User: The target is a PD-(D/E)XK nuclease superfamily protein from Alphaproteobacteria.

Target sequence: MPEFYDQSTCDYQPAAQPYLDAIARGIRDRAAARTFLLKKTEYAQAYAGAEPVWIEQWKKRDSKKSMKCPFWSNYWYEPCQNCDCRIDDSVSMEIDAIFFLRNAELKTLAVHIEMKRDGEGLSIGQAEAYRPRAACYRDKRRVRKTLLAHDHFITVLFCGIGTDIPLAEQHFDSVILHENARKVFPKYPAG

Starting nanobody, numbered sequentially along the chain: QVQLVESGGGLVRTGGSLRLSCAASGSTSSFGNFKWYRQAPGLQREWIATIERSGAAIYASSVEGRFTGSRENEETVYLYLNNLEPEDTAVYYCEVRVWRSHQFYWGQGTQVTVSS

Backbone model:
Amino acid sequence: MPEFYDQSTCDYQPAAQPYLDAIARGIRDRAAARTFLLKKTEYAQAYAGAEPVWIEQWKKRDSKKSMKCPFWSNYWYEPCQNCDCRIDDSVSMEIDAIFFLRNAELKTLAVHIEMKRDGEGLSIGQAEAYRPRAACYRDKRRVRKTLLAHDHFITVLFCGIGTDIPLAEQHFDSVILHENARKVFPKYPAG
Amino acid sequence: QVQLVESGGGLVRTGGSLRLSCAASGSTSSFGNFKWYRQAPGLQREWIATIERSGAAIYASSVEGRFTGSRENEETVYLYLNNLEPEDTAVYYCEVRVWRSHQFYWGQGTQVTVSS
């Protein structure tokens, strides 16, 4: 199986790689990590026992970066033709990971993941943009060939010291502290 | 400008009931789904109910059978909290999505305290 995060071909911060690798491997390999990811969200019950479809996702990616890091993605900066989802002053954005989980009823959940290390903050306009852009993909108002069709979405922030938690909870469906992720995701960075 | 106002919180004894309200205003486009969350002291916020535009409601397993959501109209939803337990003590928040923009708005929350 290919390496998920390979610093030689990805534009993400190199210091983020151990976090993203731990998150991706946990989601691939551990039911407990997937359960933890969804708990407290409205999809915990509907997607209980859902399996990652990361190989299907990987096969849809068509670039050297997407071949080596199948989960990294760009959003867009242009106004959407079919809705008003773009936040003023927002630009083209990247998301650290997008995963897809499929349940026994063959419904698919898109999980949009952003990760901030200790001391990193959310940029003005960045936090507000994730949920509307994820919803736009779900409602097929903006279509990308490299993303799987899906029925539901959530947005998740992994973060630590220095993050304004009340603000993050306004703009993400779930906020996971590094200290709690360490208990569930193998090899998650200590600090 | 979109505004959400929750109300109906208070102090109640174990086994008691409350009705929470959430009223949205200020959008030029339709309001979509409303969601109820709660946050107990020292814990992260927890989703507890979604009330769709149709009036259909979906609940977290922790409250299913005790809480009932309903929708009065496009702008107002209720959450009926029955058979309350001390573990239900939390600030209850309402969230709404504005349909065309997919923007999400929150109220300031309403405190529910359940005494033994």
């Amino acid at each position: 199986m290919p390496e998920f995060y390979d610093q030689s071909t990805c534009d993400y911060q190199p210091a983020a790689q151990p976090y993203l690798d731990a998150i991706a491997r946990g989601i691939r390999d551990r039911a407990a990590a997937r359960t933890f990811l969804l708990k407290k969200t409205e999809y915990a019950q509907a997607y209980a026992g859902a399996e990652p479809v990361w190989i299907e996702q990987w096969k849809k990616r068509d670039s050297k970066k997407s071949m080596k890091c199948p989960f990294w993605s760009n959003y867009w900066y242009e106004p959407c033709q079919n809705c008003d989802c773009r936040i003023d002053d927002s630009v083209s954005m990247e998301i650290d990971a997008i995963f897809f989980l499929r349940n026994a009823e063959l419904k698919t959940l898109a999980v949009h993941i952003e990760m901030k290390r200790d001391g990193e903050g959310l940029s003005i306009g960045q936090a507000e943009a994730y949920r509307p852009r994820a919803a736009c993909y779900r409602d097929k108002r903006r279509v990308r060939k490299t993303l799987l069709a899906h029925d539901h979405f959530i947005t998740v922030l992994f973060c630590g010291i220095g993050t304004d938690i009340p603000l993050a909870e306004q703009h993400f469906d779930s906020v996971i502290l590094h200290e709690n992720a360490r208990k569930v995701f193998p090899k998650y960075p200590a600090g | 400008q979109v505004q959400l106002v929750e109300s109906g919180g208070g102090l109640v004894r174990t086994g008691g009931s409350l009705r929470l309200s959430c009223a949205a205003s200020g959008s030029t486009s339709s309001f979509g789904n409303f969601k109820w969350y709660r946050q107990a002291p020292g814990l992260q916020r927890e989703w507890i109910a979604t009330i769709e535009r149709s009036g259909a409601a979906i609940y977290a397993s922790s409250v299913e059978g005790r809480f009932t959501g309903s929708r009065e109209n496009e702008e107002t939803v209720y959450l009926y909290l029955n058979n309350l337990e001390p573990e239900d003590t939390a600030v209850y928040y309402c969230e709404v999505r504005v349909w065309r923009s997919h923007q999400f708005y929150w109220g300031q929350g309403t405190q529910v305290t359940v005494s033994s």

Reply: All structures and binding outcomes here are computed predictions, not measurements.

User: The first step combines Arg100Lys, Ser101Tyr and Phe104Tyr in the binder's CDR3. Arg100 forms a salt bridge with target Asp84 and backbone hydrogen bonds to Asp84 and Arg141. Ser101 rests on target Asp84, and Phe104 on target Arg131. Is weaker binding expected?

Reply: Yes, much weaker binding is expected. No reliable pose emerges, and no single swap can be blamed.

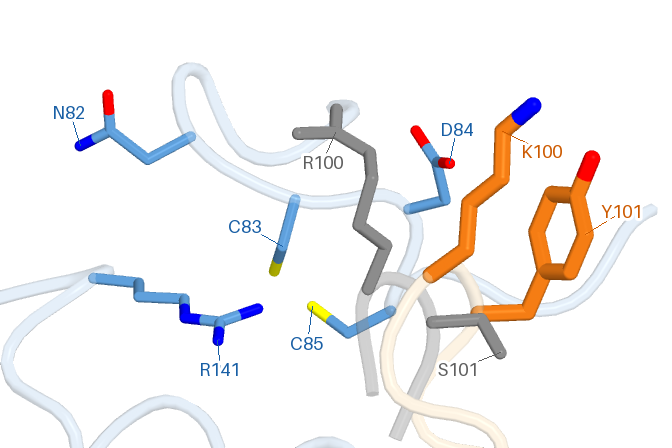
Arg100Lys and Ser101Tyr are overlaid on the earlier pose near target Asp84 and Arg141, with old side chains gray, new ones orange and target residues blue. Throughout, dashed lines are the polar contacts of just the one model drawn; the description keeps to bonds found in a majority of the models.

User: Is Arg100Met alone, beside target Asp84, predicted to bind better or worse than the starting design?

Reply: Far worse, by prediction, with no dependable pose. Methionine may be a poor fit for these polar surroundings.

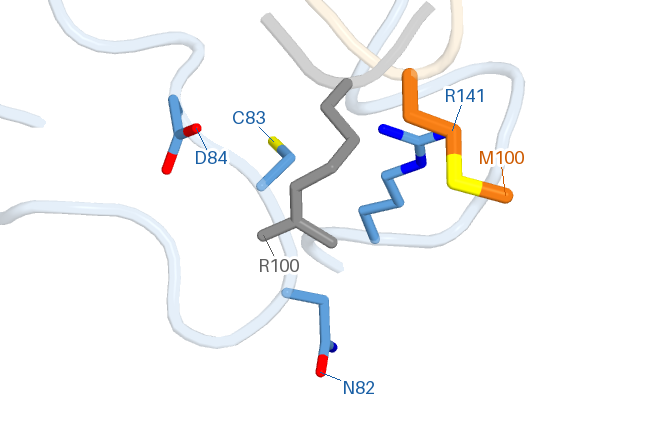
Arg100Met is overlaid on the earlier pose near target Asp84 and Arg141.

User: True or false: Asn33Asp, at a CDR1 position without steady target contact, strengthens predicted binding.

Reply: False; predicted binding is essentially unchanged, probably because aspartate also finds no partner. The starting design remains the current lead.

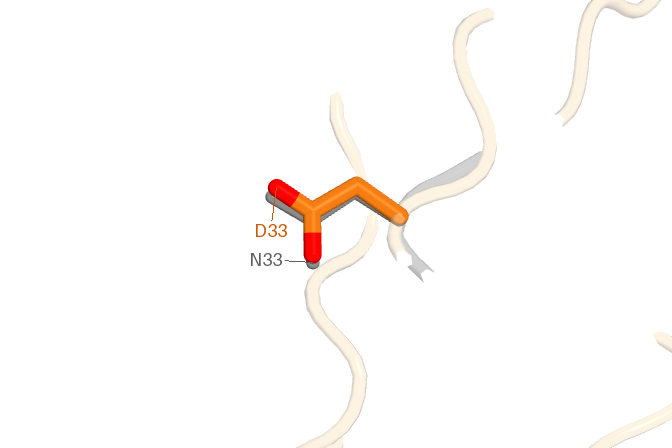
Asn33Asp is shown with no target residue nearby.

User: Explain what Arg100Tyr, Ser101Thr and Gln103Tyr do together. The first two positions contact target Asp84, while Gln103 lies against target Ile87.

Reply: They are predicted to impair binding. Two added rings might crowd the loop, but the pose is too uncertain to tell.

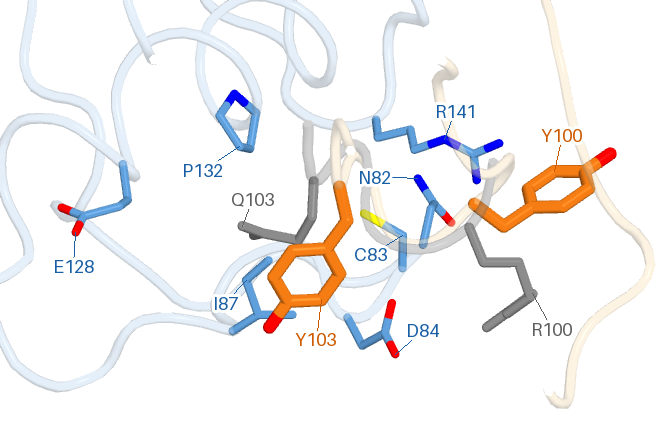
Arg100Tyr and Gln103Tyr appear with target Asp84, Ile87 and Pro132.

User: CDR3's Arg97 only grazes target Ala135 and Asp139. Is Arg97Phe expected to bind less well?

Reply: No, better binding is expected, and this becomes the current lead. Phe97 settles against target Ala135, whose small nonpolar side chain plausibly suits a ring better than a charge. Nearby, binder Trp99 gains contact with target Asp139, and binder Gln103 hydrogen-bonds to target Cys85, while the loop's backbone bonds to target Arg141 disappear.

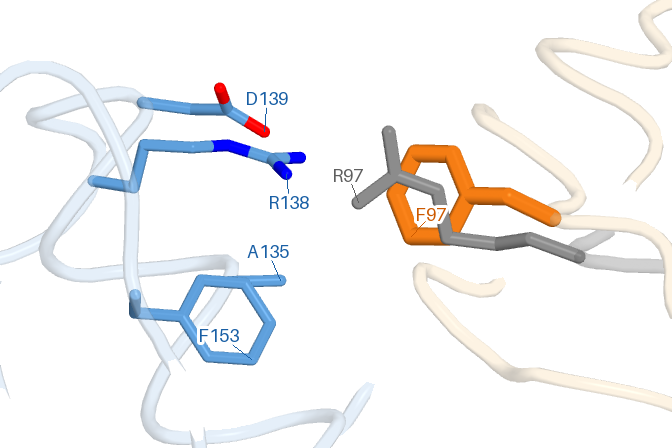
Arg97Phe appears with target Ala135, Arg138 and Asp139.

User: CDR1's Lys35 forms a salt bridge with target Glu42 but sits near the like charge of target Arg131. Is Lys35Asp predicted to bind better or worse than the current lead?

Reply: Far worse, in the prediction, and without a settled pose. Reversing the charge probably turns attraction to Glu42 into repulsion.

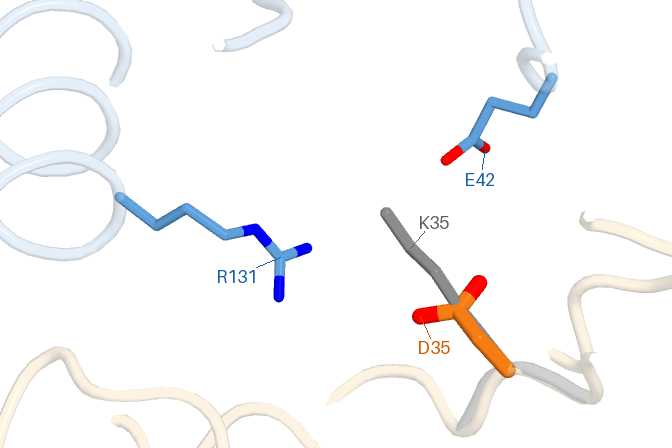
Lys35Asp is overlaid on the earlier pose near target Glu42 and Arg131.

User: Binder Asn33 has no steady partner, and Arg100 bonds to target Asp84's backbone. CDR3's His102 nestles against target Cys83, Ala135 and Cys136 and hydrogen-bonds to Asp139 and Arg141. True or false: combining Asn33Asp, Arg100Asn and His102Lys strengthens modelled binding.

Reply: False; modelled binding gets weaker. Asp33 stays unengaged, and Asn100 loses the backbone bond. Lys102 forms a salt bridge with target Asp139 but approaches positive Arg141. That repulsion and lost neighbouring contacts may outweigh the gain.

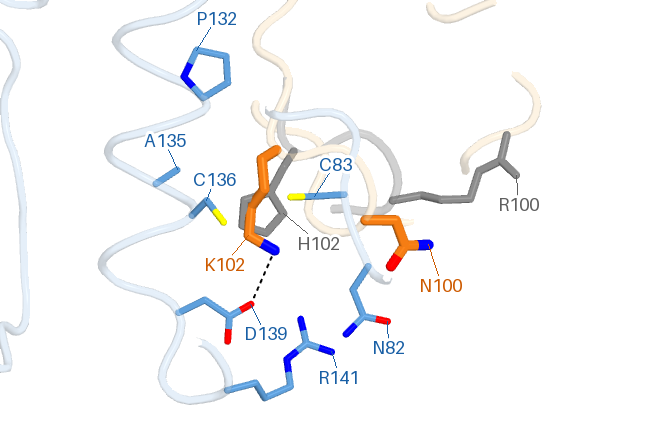
His102Lys and Arg100Asn appear with target Cys83, Asp139 and Arg141.

User: Explain the effect of Lys35Arg, Tyr59Arg and Arg100Ser. Lys35 pairs with target Glu42, Arg100 bonds to target Asp84, and CDR2's Tyr59 has no stable contact.

Reply: They sharply impair predicted binding and leave the pose unresolved. Arginine's larger head may fit poorly at position 35, though that swap is not isolated.

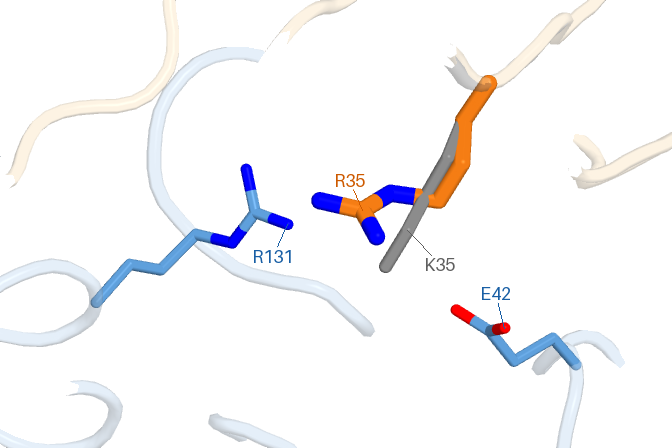
Lys35Arg is overlaid on the earlier pose near target Glu42 and Arg131.

User: Binder Tyr59 is unengaged, Phe97 covers target Ala135, and Gln103 contacts target Cys85 and Pro132. Are Tyr59Met, Phe97Leu and Gln103Glu expected to weaken binding?

Reply: Yes, far weaker binding is predicted, with no trustworthy pose. Losing the ring or adding a charge could each contribute.

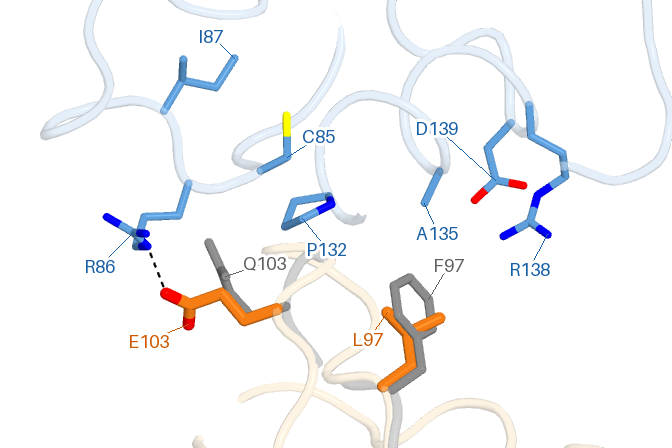
Gln103Glu and Phe97Leu appear with target Cys85, Pro132 and Ala135.

User: Is the variant with Lys35Phe, Glu95Ile and Phe104Leu predicted to bind better or worse? Lys35 and CDR3's Glu95 form salt bridges with target Glu42 and Arg131, respectively. Phe104 lies against target Arg131, Pro132, Ala135 and Phe153.

Reply: Much worse, as modelled, with no clear placement. Removing both salt bridges is a likely cause, though the lost ring may matter too.

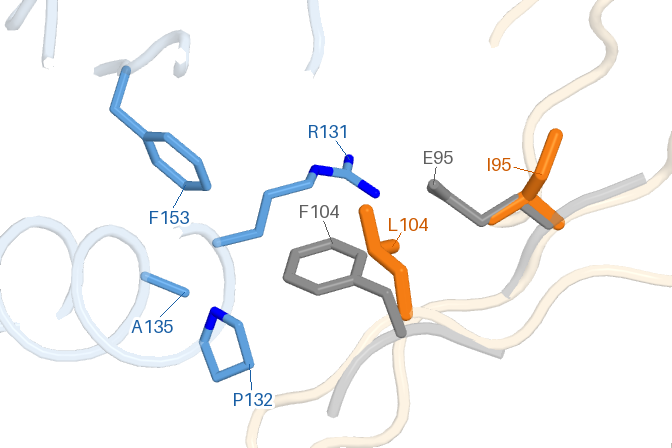
Phe104Leu and Glu95Ile are overlaid on the earlier pose near target Arg131 and Phe153.

User: True or false: Glu95Val, Phe97Met and Ser101Leu improve computed binding. The old residues contact target Arg131, Ala135 and the Cys85 backbone, respectively.

Reply: False; computed binding falls steeply, and the pose is uncertain. Valine cannot pair with Arg131's charge, which may explain part of the loss.

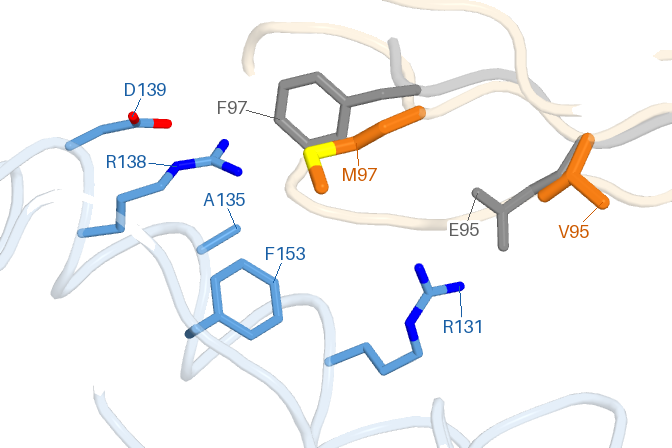
Phe97Met and Glu95Val are overlaid on the earlier pose near target Arg131 and Ala135.

User: Explain what Phe104Asp does alone, replacing the ring against the target's Arg131 helix and Phe153.

Reply: It severely impairs predicted binding, leaving no reliable pose. This patch appears to prefer a broad nonpolar surface to a small acid, despite Arg131's positive charge.

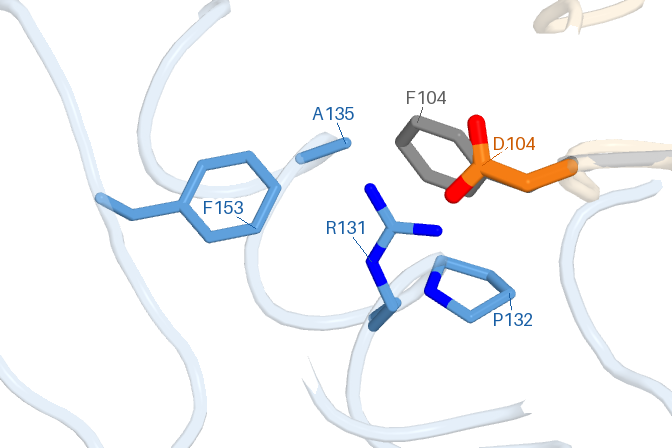
Phe104Asp is overlaid on the earlier pose near target Arg131, Pro132 and Phe153.

User: CDR1's Gly32 has no steady contact, Phe97 meets target Ala135, and Gln103 meets target Cys85 and Pro132. Is weaker binding expected from Gly32Ser, Phe97Arg and Gln103Ala?

Reply: Yes, weaker binding is expected. Ser32 stays free, Arg97 forms a salt bridge with target Asp139, and Ala103 only brushes target Pro132. The new bridge apparently cannot make up for the lost packing and Cys85 hydrogen bond.

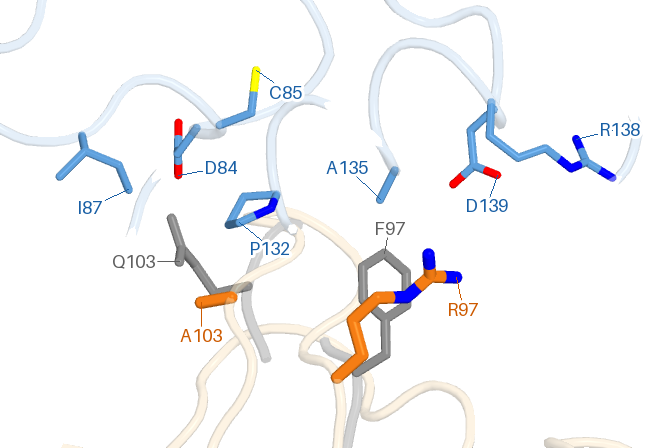
Gln103Ala and Phe97Arg appear with target Cys85, Pro132 and Asp139.

User: CDR2's Ile58 scarcely reaches target Glu42. Is Ile58Tyr predicted to bind better or worse?

Reply: Neither; predicted binding is about the same, so the swap is not kept. Tyrosine leans on Glu42 and hydrogen-bonds to it, and the contacts do not explain why this brings no gain.

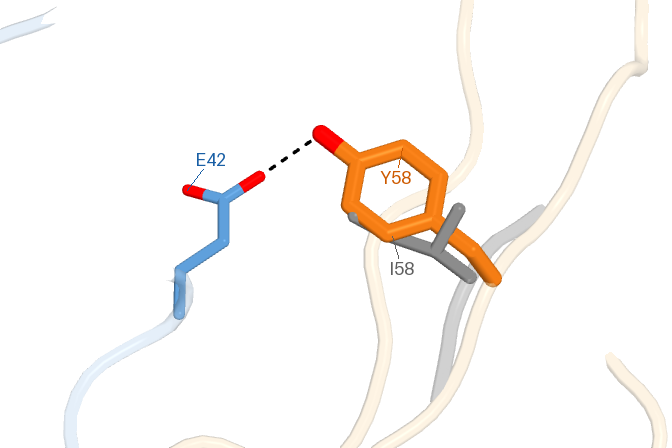
Ile58Tyr appears with target Glu42.

User: Binder Trp99 rests on target Asp139, Arg100 bonds to target Asp84, and His102 bonds to target Asp139 and Arg141. True or false: Trp99Lys, Arg100Asn and His102Lys together strengthen predicted binding.

Reply: True; predicted binding improves greatly, making this the current lead. Lys99 has no steady contact, and Asn100 only skims the target. Lys102 fits against target Cys83, Cys85, Pro132, Ala135 and Cys136 and forms a salt bridge with Asp139. Framework Gln44 gains a hydrogen bond to target Glu169, although binder Gln103 and Phe104 lose some contacts.

The same swaps at 100 and 102 fare worse alongside Asn33Asp with Trp99 retained. Replacing Trp99 may therefore let Lys102 settle away from target Arg141, but no step tests Trp99Lys alone.

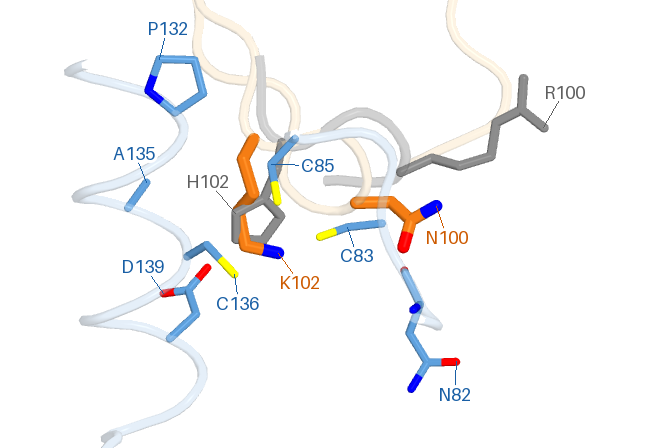
His102Lys and Arg100Asn appear with target Cys83, Cys85 and Asp139.

User: Explain the effect of Asn100Asp, where the binder lightly touches target Asn82, Cys83 and Asp84.

Reply: It leaves modelled binding about the same, and the current lead stands. Aspartate just grazes Cys83 and Asp84, suggesting this side chain now contributes little.

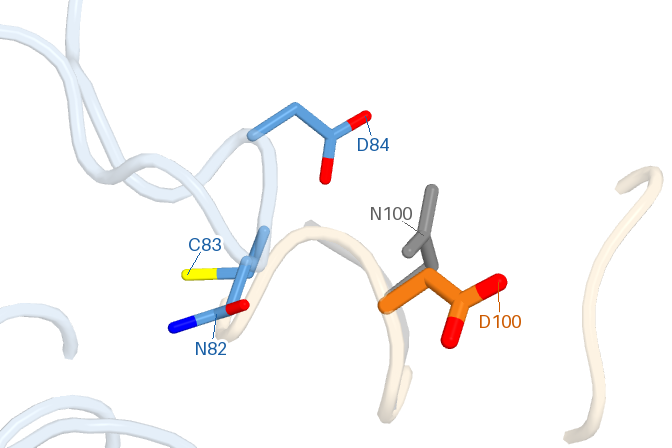
Asn100Asp appears with target Asn82, Cys83 and Asp84.

User: CDR2's Ala56 makes no lasting target contact. Would Ala56Ser be expected to bind less well?

Reply: No, comparable binding is expected, presumably because serine is equally unengaged. The swap is not kept.

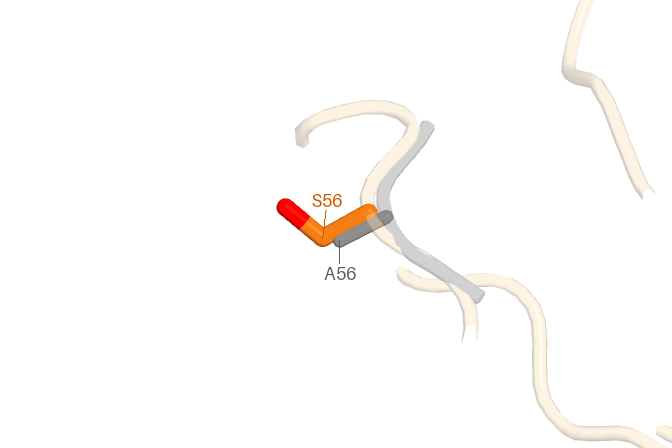
Ala56Ser is shown with no target residue nearby.

User: Which design comes out best overall?

Reply: The one carrying Arg97Phe, Trp99Lys, Arg100Asn and His102Lys. It has a confidently modelled interface and is predicted to bind far better than the start.

Its sequence: QVQLVESGGGLVRTGGSLRLSCAASGSTSSFGNFKWYRQAPGLQREWIATIERSGAAIYASSVEGRFTGSRENEETVYLYLNNLEPEDTAVYYCEVFVKNSKQFYWGQGTQVTVSS

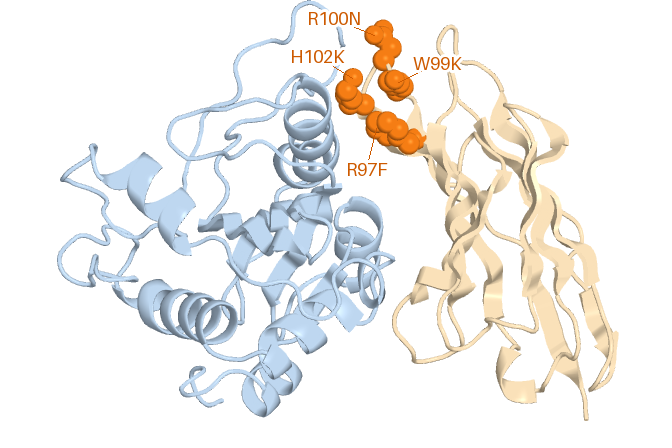
The final complex shows the target in pale blue and the binder in pale orange, with changed side chains as orange spheres.

User: What does this target want from a binder?

Reply: The predictions favor complementary charges: binder Lys35 for target Glu42, Glu95 for target Arg131, and Lys102 for target Asp139, the last in company with Lys99 and Asn100. They also favor aromatic rings at binder positions 97 and 104, against helical target residues Ala135 and Arg131. Binder Gln103 supplies a neutral polar side chain that bonds to the backbone of target Asp84.

Other modelled contacts are untested by swaps. Binder Trp47 and Thr50 meet target Glu42, binder Gln44 and Arg45 meet target Glu169, and binder Trp106 meets target Gln170.

The predictions argue against aspartate at binder positions 35 or 104, methionine at 100 in the starting loop and, less directly, nonpolar replacements for Glu95. Single swaps at 33, 56 and 58 offer no predicted gain. CDR3 swaps are best judged together, since the same pair can fare differently with different neighbours.